# Reshaping a minibinder against a DUF695 protein

Our target was a DUF695 domain-containing protein from Bacteroidota, and the sequence may represent just one domain. The site spanned several strands and their neighboring loops, mixing acidic, polar and aromatic side chains.

Target sequence: MAKARCFDIALIKFKEIQNRFPHLIMTLDYDDEFVDLSMEIPKQSGIDFDICLNLQNEDELHIVTNYLWCQFFSAHSELLVEKFFESVVGLINGNYRILQYVRNDEVYKAFLQKPKDDNWETIYKGYQKIRMPWTTVKKNVIQNGKDSKLITIHKVNS

Starting minibinder, 83 residues: MSDLDNAEEADGIRALLSRKGRLYVKNKDGRKRQTPLANGADASAIEIPEEAPVYQDDDGRFFFEDADGERHYILNFFFPEER

Structure prediction before any mutation:
């Protein structure tokens, strides 16, 4: 008859995430003033950083952390909905990571990554246009269940 | 002391804070997106006007000014839509 609304699709997936991790506090919010549906996964035992999941603008699935903002267009796409779901599960269980590149104390790019062989596959990229001269670049790795590491990458500057 | 000489207002983009203290960026067509700060800090402690203009500096970084005039850079990601 009619296809399922993106709200219903998102709600089902948010509840699947709750059911996957029944020991974690995850709070659904149907009354957020700016988004269609929200679920907050606060920092807690087993979760090293806040994760907020949103359905925004009717069909946009978002994963928001203080380290990376991911947008999955569109919630009408089963492939993108499953990519969103796998990314959330991976962030929670520590199989995925966020890699940030930091310059002058500002993140200028960040990647969501999953393991592939003996390396990492980037599945989501965030970046800004960069006009800055050469400066010290640092990597910051955020991965649930592991200590965050700041690694300074020096470029030879004069 | 504001240094806006080298910054341009970013195309009607505004920063705003929800009742729960979450930072959003609203573009000119009214779509809102929850957006983190570029330095990873919690946005809930920032005092901003109801809506603050978003500027882009010469390095291409986006920022807004809080109620005290302090500059806060926002993490700005633009991706091609996934196919």
């Amino acid at each position: 008859m009619a296809k399922a609304r993106c709200f219903d699709i998102a709600l089902i997936k948010f509840k699947e995430i709750q059911n996957r991790f029944p020991h974690l506090i995850m709070t659904l919010d149907y009354d957020d003033e700016f988004v269609d549906l929200s679920m907050e996964i606060p920092k807690q035992s087993g979760i090293d950083f806040d994760i907020c999941l949103n359905l925004q603008n009717e069909d946009e699935l978002h994963i928001v952390t203080n380290y990376l903002w991911c947008q999955f267009f569109s919630a009408h796409s089963e492939l993108l909905v499953e990519k969103f779901f796998e990314s959330v599960v991976g962030l929670i269980n520590g199989n995925y990571r966020i890699l940030q590149y930091v310059r002058n104390d500002e993140v200028y790019k960040a990647f969501l990554q999953k393991p592939k062989d003996d390396n990492w596959e980037t599945i989501y990229k965030g970046y800004q246009k960069i006009r800055m001269p050469w400066t010290t670049v640092k990597k910051n790795v955020i991965q649930n269940g592991k200590d965050s590491k700041l690694i300074t990458i020096h470029k030879v500057n004069s | 002391m504001s240094d806006l000489d080298n910054a341009e207002e970013a195309d009607g983009i505004r920063a705003l804070l929800s009742r729960k203290g979450r930072l959003y960026v609203k573009n000119k067509d009214g779509r809102k997106r929850q957006t983190p700060l570029a330095n990873g800090a919690d946005a809930s402690a920032i005092e901003i006007p109801e809506e603050a203009p978003v500027y882009q500096d010469d390095d291409g970084r986006f920022f807004f000014e809080d109620a005290d005039g302090e500059r806060h850079y926002i993490l700005n990601f633009f991706f091609p839509e996934e196919r």

Every structure and outcome here was computed, not measured. A script chose the substitutions and applied them to the best design so far, which we'll call the parent.

## Trial 1: F62L, L75V and F79Y

We began with F62L in a binder strand, plus L75V and F79Y in a loop. The starting design had no reliable placement on the target, so the old contacts were unknown. Modeling suggested that affinity stayed about the same. The variant could not be placed either, and we kept the starting design.

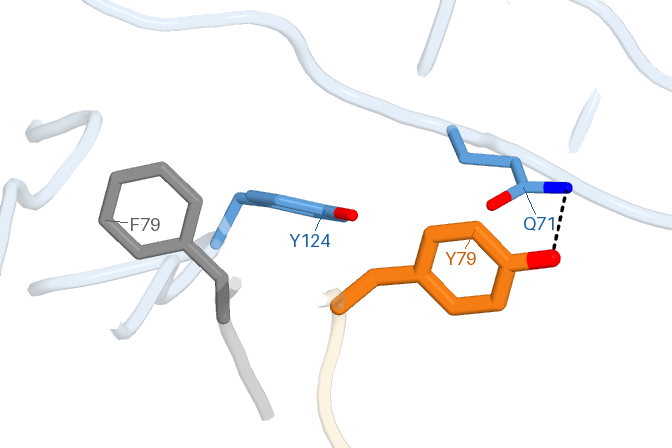
F79Y near target Gln71 and Tyr124, with the old binder overlaid on the new pose, the old side chain gray, the new one orange and target residues blue. Throughout, dashed lines are the polar contacts of just the one model drawn; some don't hold up in repeat predictions, and the text doesn't count them.

## Trial 2: G40N and N76D

Next came two loop substitutions, G40N and N76D, again with no known prior contacts. Compared with the parent, the pair was predicted to enhance affinity, and it was carried forward.

Now we had an interface to look at. Binder Asn40 rested against target Tyr67 and hydrogen-bonded to target Gln100, while binder Asp76 lay against target Gln128. An amide offers side-chain hydrogen bonds that glycine cannot, which may have helped, though either substitution could have been responsible.

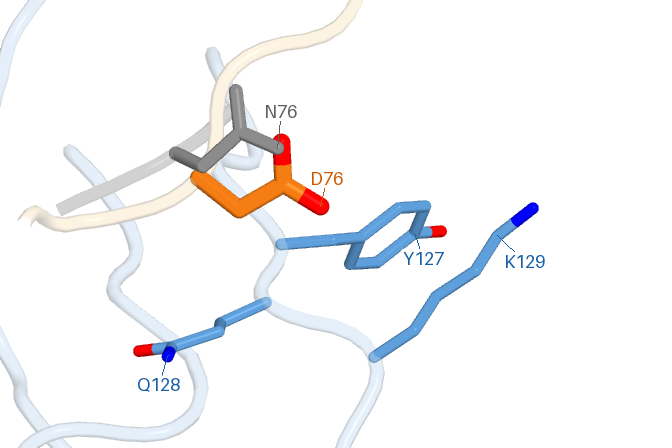
N76D beside target Tyr127, Gln128 and Lys129.

## Trial 3: L17F, R19I and A41V

This trial combined L17F, R19I and A41V. Binder Leu17 and Ala41 only grazed target Phe34 and Asn66, respectively. Binder Arg19, in a loop, held target Glu33 through packing, a salt bridge and a backbone hydrogen bond. Our model estimated that the trio greatly diminished binding. No dependable pose remained. Isoleucine cannot pair with a carboxylate, making R19I a plausible but unproven cause.

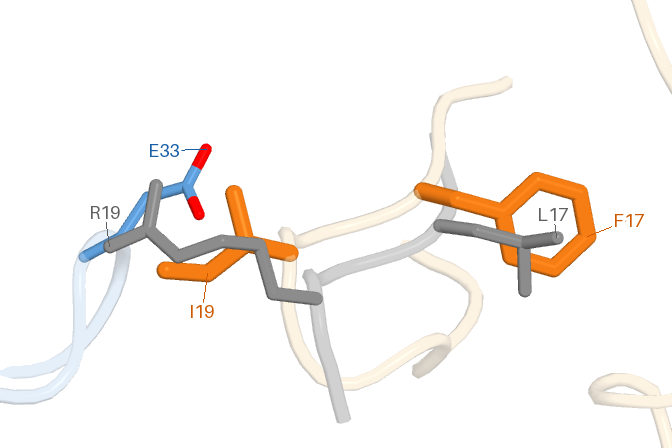
R19I and L17F with target Glu33.

## Trial 4: D59Q

D59Q changed a binder loop residue whose backbone hydrogen-bonded to the backbone of target Arg131. Per the model, binding moved downward relative to the parent, and the placement became uncertain. Glutamine can make the same backbone bond, so that contact alone did not explain the loss. Perhaps aspartate shaped the loop, or its charge suited the nearby arginine.

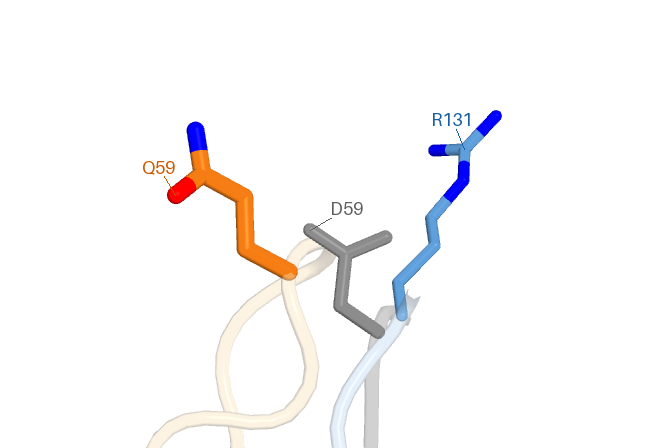
D59Q beside target Arg131.

## Trial 5: L17I and N39Q

L17I and N39Q replaced residues that brushed target Phe34 and Asp105, respectively. The predicted outcome was a less stable complex.

Binder Ile17 kept its light contact, and binder Gln39 hydrogen-bonded to target Glu106. Elsewhere, a backbone hydrogen bond to target Gln56 passed from binder Lys32 to Gln34, and binder Thr35 met target Trp69. None of this clearly explained the decline, but notice that a new hydrogen bond did not guarantee a gain.

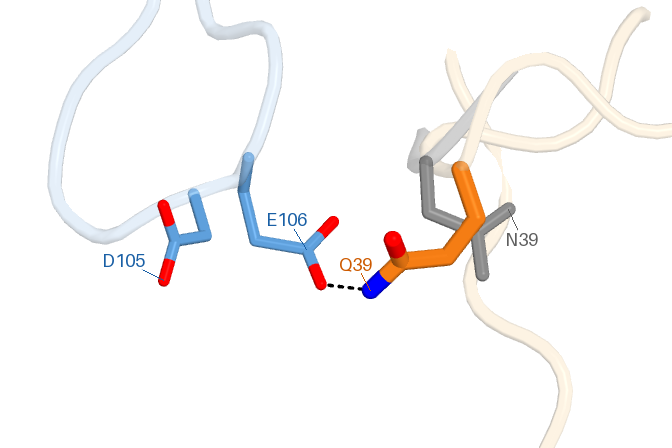
N39Q with target Asp105 and Glu106.

## Trial 6: R19Y and R33W

R19Y and R33W exchanged two arginines for aromatics. Binder Arg19 had paired with target Glu33, while binder Arg33, on the third strand, formed a salt bridge with target Glu60 and lay against target His62 and Trp69. Modeling suggested that the binder lost much of its affinity. It had no convincing pose, possibly because bulky, neutral rings were poor replacements for flexible cations beside acidic residues.

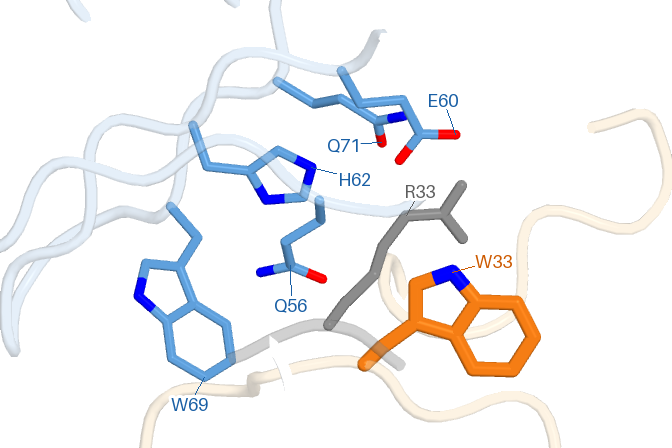
R33W among target Gln56, Glu60, His62, Trp69 and Gln71.

## Trial 7: R31Y

On the same strand, R31Y replaced an arginine that leaned on target Asn57 and formed a salt bridge with target Glu60. Compared with the parent, it was predicted to reduce affinity sharply, and the model could no longer place the binder reliably. Here we could blame a single substitution. The likely reason was the lost charge pair, although the ring may also have fitted poorly.

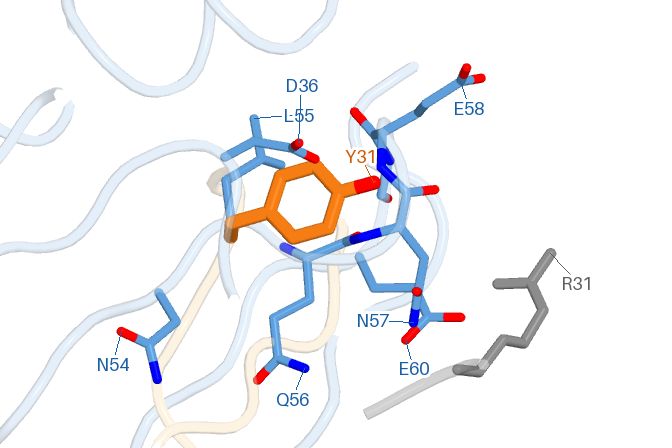
R31Y overlaid on the parent's pose, with target residues including Asn57 and Glu60.

## Trial 8: N40D and F78Y

N40D altered the binder residue contacting target Tyr67 and Gln100, and F78Y altered a loop residue with no consistent partner. Our model estimated that the pair diminished binding, leaving the pose unresolved. Aspartate resembles asparagine in shape but adds a charge and lacks its hydrogen-bond donor. That may have mattered, though F78Y could also have contributed.

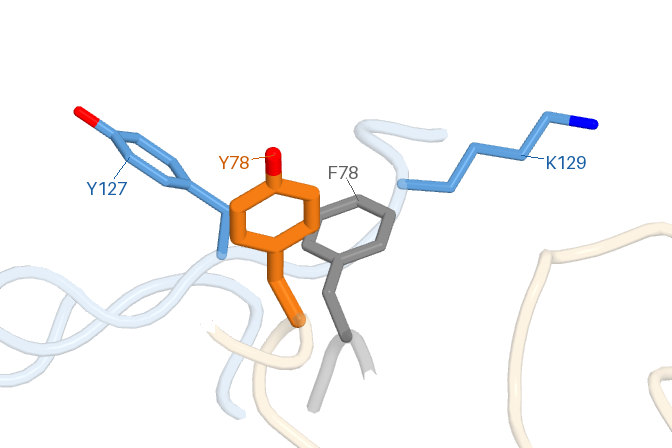
F78Y near target Tyr127 and Lys129.

## Trial 9: R22N and Q34E

R22N and Q34E both fell on binder strands. Binder Arg22 had salt bridges with target Asp32 and Glu40 and a hydrogen bond to target Ser38. Binder Gln34 touched target Val64 and hydrogen-bonded to target Asn54 and, through the backbone, Trp69. Per the model, binding moved downward, with no trustworthy pose. Removing a positive charge and adding a negative one probably suited this acidic surface badly.

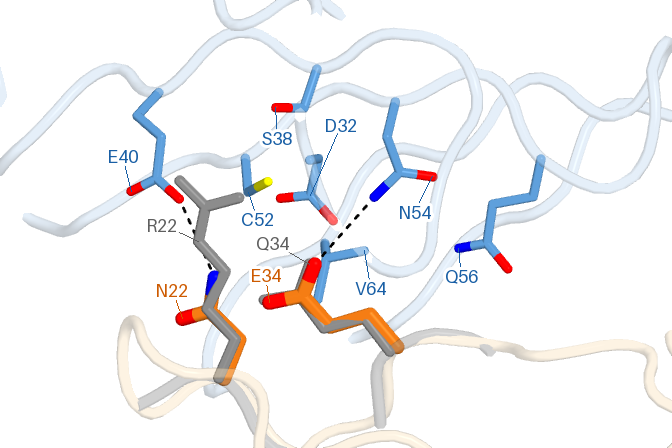
Q34E and R22N with target residues including Asp32, Ser38, Glu40, Asn54 and Val64.

## Trial 10: Q34W, N40Y and L75F

Q34W, N40Y and L75F introduced three aromatics. The binder's old amides had hydrogen-bonded to target Asn54 and Gln100, respectively, and its Leu75 sat against target Val107. The computed outcome was a strongly destabilized complex, without a clear arrangement. Large rings may have disrupted those polar contacts, but we could not separate their effects.

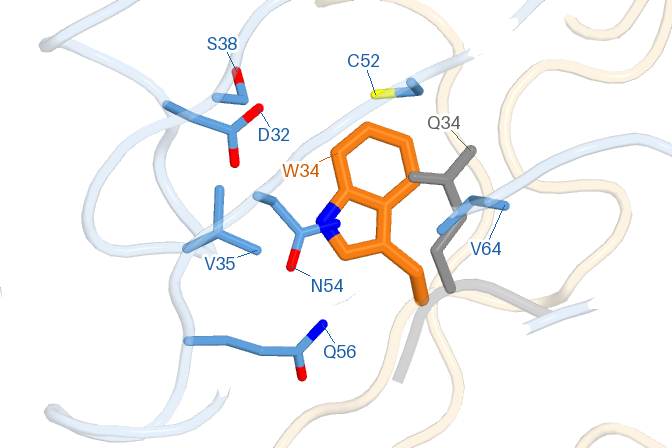
Q34W among target residues including Cys52, Asn54, Gln56 and Val64.

## Trial 11: D42Y

D42Y replaced a binder loop aspartate lying close to another negative charge, target Asp50. Modeling suggested that the binder lost affinity, and its position became doubtful. Relieving repulsion should have helped, so the old contact offered no explanation. Tyrosine may simply have been too bulky for this loop.

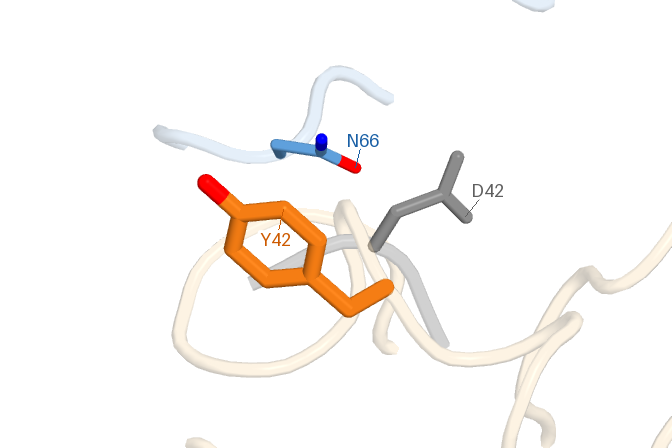
D42Y overlaid on the parent's pose, near target Asn66.

## Trial 12: S18N, Y24S and R33S

Here we had S18N, Y24S and R33S. Binder Ser18 touched target Glu33 and Phe34, binder Tyr24 covered target Phe34 and Val35, and binder Arg33 engaged target Glu60, His62 and Trp69. Compared with the parent, the set was predicted to reduce affinity severely. No credible pose emerged. Shrinking two large side chains to serine plausibly removed important packing.

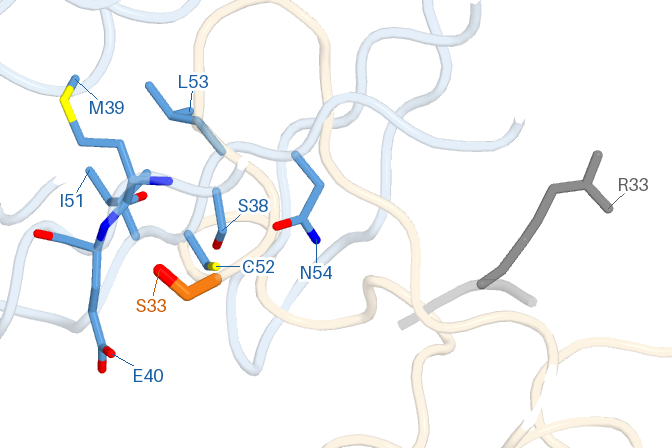
R33S overlaid on the parent's pose, with target residues including Ser38, Glu40, Cys52 and Asn54.

## Trial 13: D42N and R61G

D42N neutralized the binder charge near target Asp50, while R61G removed a strand side chain that paired with target Glu106 and touched target Ile130. Our model estimated that binding hardly changed, so the parent from trial 2 stayed.

Binder Asn42 skimmed target Asn66, and binder Gly61 made a hydrogen bond between its backbone and that of target Lys129. Both substitutions may have been harmless, or a gain may have offset a loss.

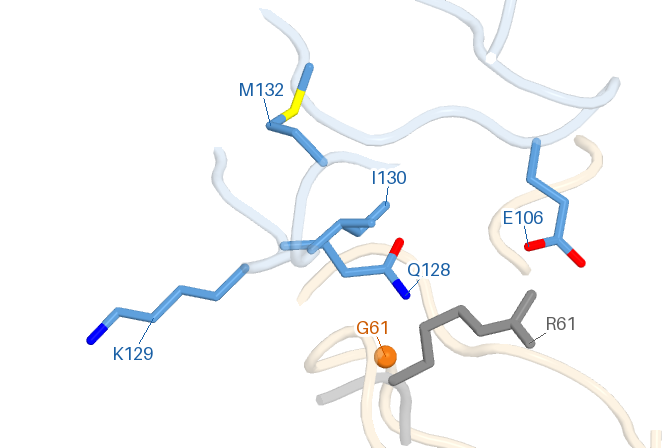
R61G with target residues including Glu106, Lys129 and Ile130.

## Trial 14: S18N

S18N now appeared alone, on the binder's first strand, where serine touched target Glu33 and Phe34. Per the model, binding moved upward, and this became the parent.

Binder Asn18 kept that packing and added a hydrogen bond to target Asp32, probably thanks to its longer reach. Binder Arg19 gained a hydrogen bond to the backbone of target Asp31, although binder Arg22 lost its bonds to target Asp32 and Ser38. In hindsight, trial 12's loss likely came from Y24S, R33S or both.

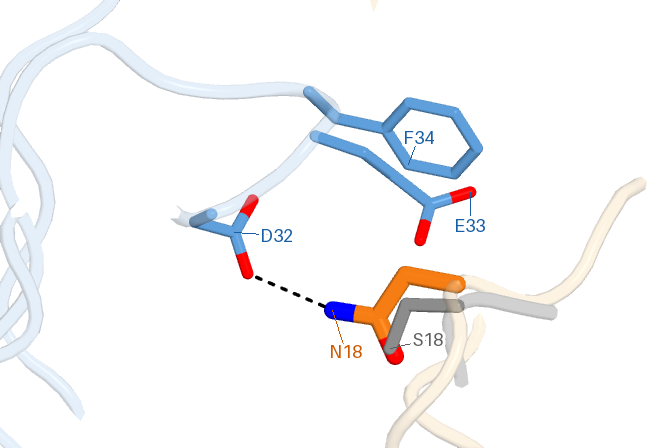
S18N beside target Asp32, Glu33 and Phe34.

## Trial 15: L75M

L75M changed the binder loop residue resting on target Val107. The predicted outcome was a more stable complex, and we carried it forward.

Binder Met75 reached both Val107 and Tyr67 of the target, suggesting that a longer, unbranched side chain fitted this hydrophobic patch better. Farther away, binder Arg22 gained contacts with target Asp50 and Cys52, while binder Pro36 and Arg83 let go of target Leu68 and Glu60, respectively.

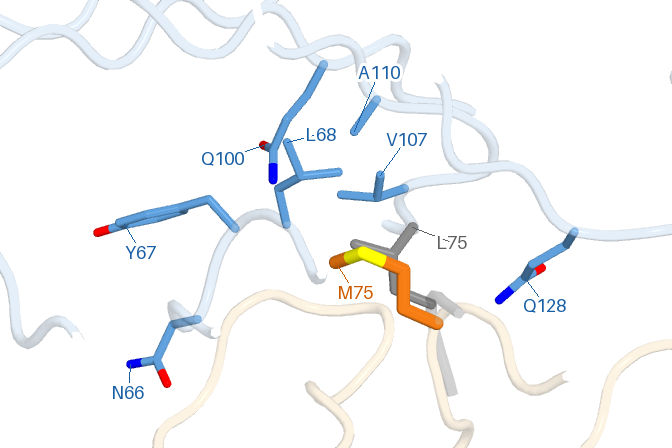
L75M among target residues including Tyr67, Leu68 and Val107.

## Trial 16: L17K, Y24F and P80N

This trial joined L17K, Y24F and P80N. Binder Leu17 grazed target Glu33 and Phe34, binder Tyr24 lay on target Phe34 and Val35, and binder Pro80 touched target Gln71. Modeling suggested that the binder gained affinity, and all three entered the parent.

Binder Phe24 kept the ring's contacts, so the hydroxyl seemed dispensable. Binder Lys17 only brushed target Phe34, as binder Asn80 did target Tyr127 and Gln128. Binder Arg22 traded its salt bridge with target Asp50 for a hydrogen bond to target Ser38. No contact clearly accounted for the gain.

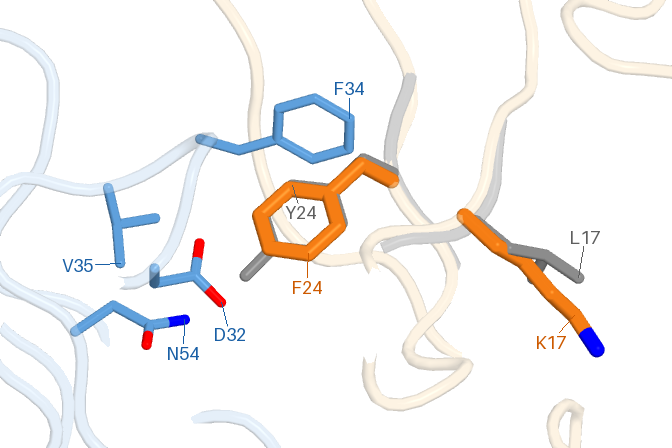
Y24F and L17K with target Asp32, Phe34, Val35 and Asn54.

## Trial 17: R19K and R83Q

R19K changed the binder arginine holding target Asp31 and Glu33, and R83Q changed the terminal residue, which had no lasting contact. The pair was predicted to roughly preserve affinity, so the parent stayed.

Binder Lys19 retained the packing and backbone hydrogen bond with target Glu33, but lost the salt bridge and the bond to target Asp31. A long, positive side chain may therefore have been enough.

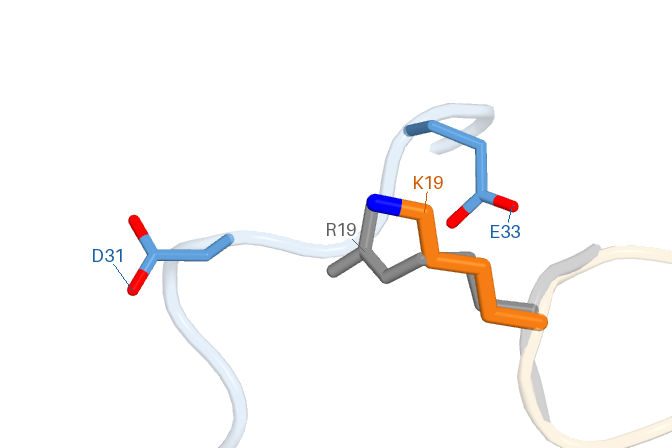
R19K beside target Asp31 and Glu33.

## Trial 18: L16V and N40Y

L16V shortened a binder strand residue lying on target Phe34, and N40Y replaced the amide contacting target Tyr67 and Gln100. Our model estimated that the pair greatly diminished binding.

Binder Val16 still touched target Phe34. Binder Tyr40 spread over target Asn66, Tyr67 and Val107, but the hydrogen bond to target Gln100 disappeared. Elsewhere, salt bridges formed with target Glu40 and Glu60, while packing on target Cys52 was lost. The ring may have shifted the interface, although L16V could have shared the blame.

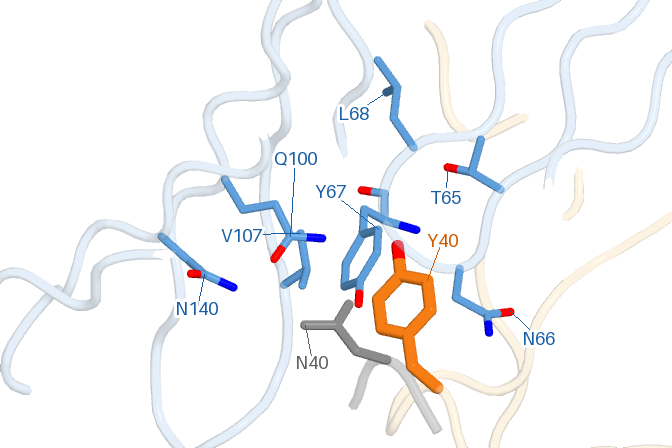
N40Y among target residues including Asn66, Tyr67, Gln100 and Val107.

## What this target wants from a binder

The best design came from trial 16 and was predicted to bind far better than the start. It carried L17K, S18N, Y24F, G40N, L75M, N76D and P80N.

Final sequence: MSDLDNAEEADGIRALKNRKGRLFVKNKDGRKRQTPLANNADASAIEIPEEAPVYQDDDGRFFFEDADGERHYIMDFFFNEER

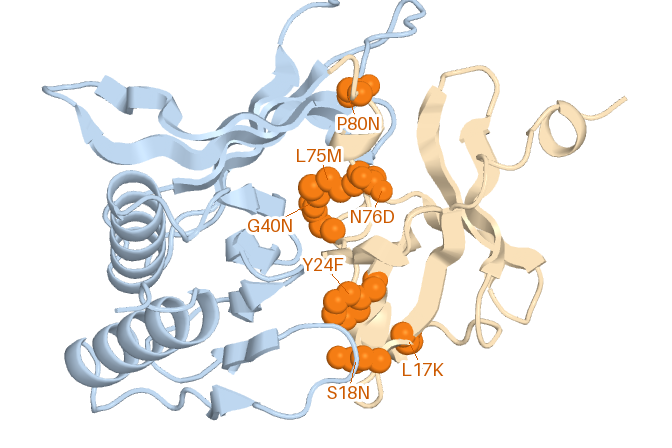
The final complex, with the target pale blue, the binder pale orange and side chains that differ from the start as orange spheres.

First, the predictions favored long, positive side chains facing the target's acids. Binder Arg31, against target Glu60, had the clearest support. Binder Arg19, Lys20 and Arg22 met target Glu33, Asp29 and Asp32, respectively, and lysine appeared acceptable at position 19.

Second, they favored amides at binder positions 18, 34 and 40, hydrogen-bonding to target Asp32, Asn54 and Gln100, though only position 18 was tested alone.

Third, they favored well-fitted packing: binder Met75 against target Tyr67 and Val107, binder Leu16 and Phe24 around target Phe34, and binder Arg33 along target Trp69.

They disfavored tyrosine at binder positions 31 and 42, and glutamine in place of binder Asp59. With less certainty, because those substitutions came in groups, they also argued against removing the binder's interface cations, shrinking its ring at position 24, or putting acids or aromatics at its positions 34 and 40.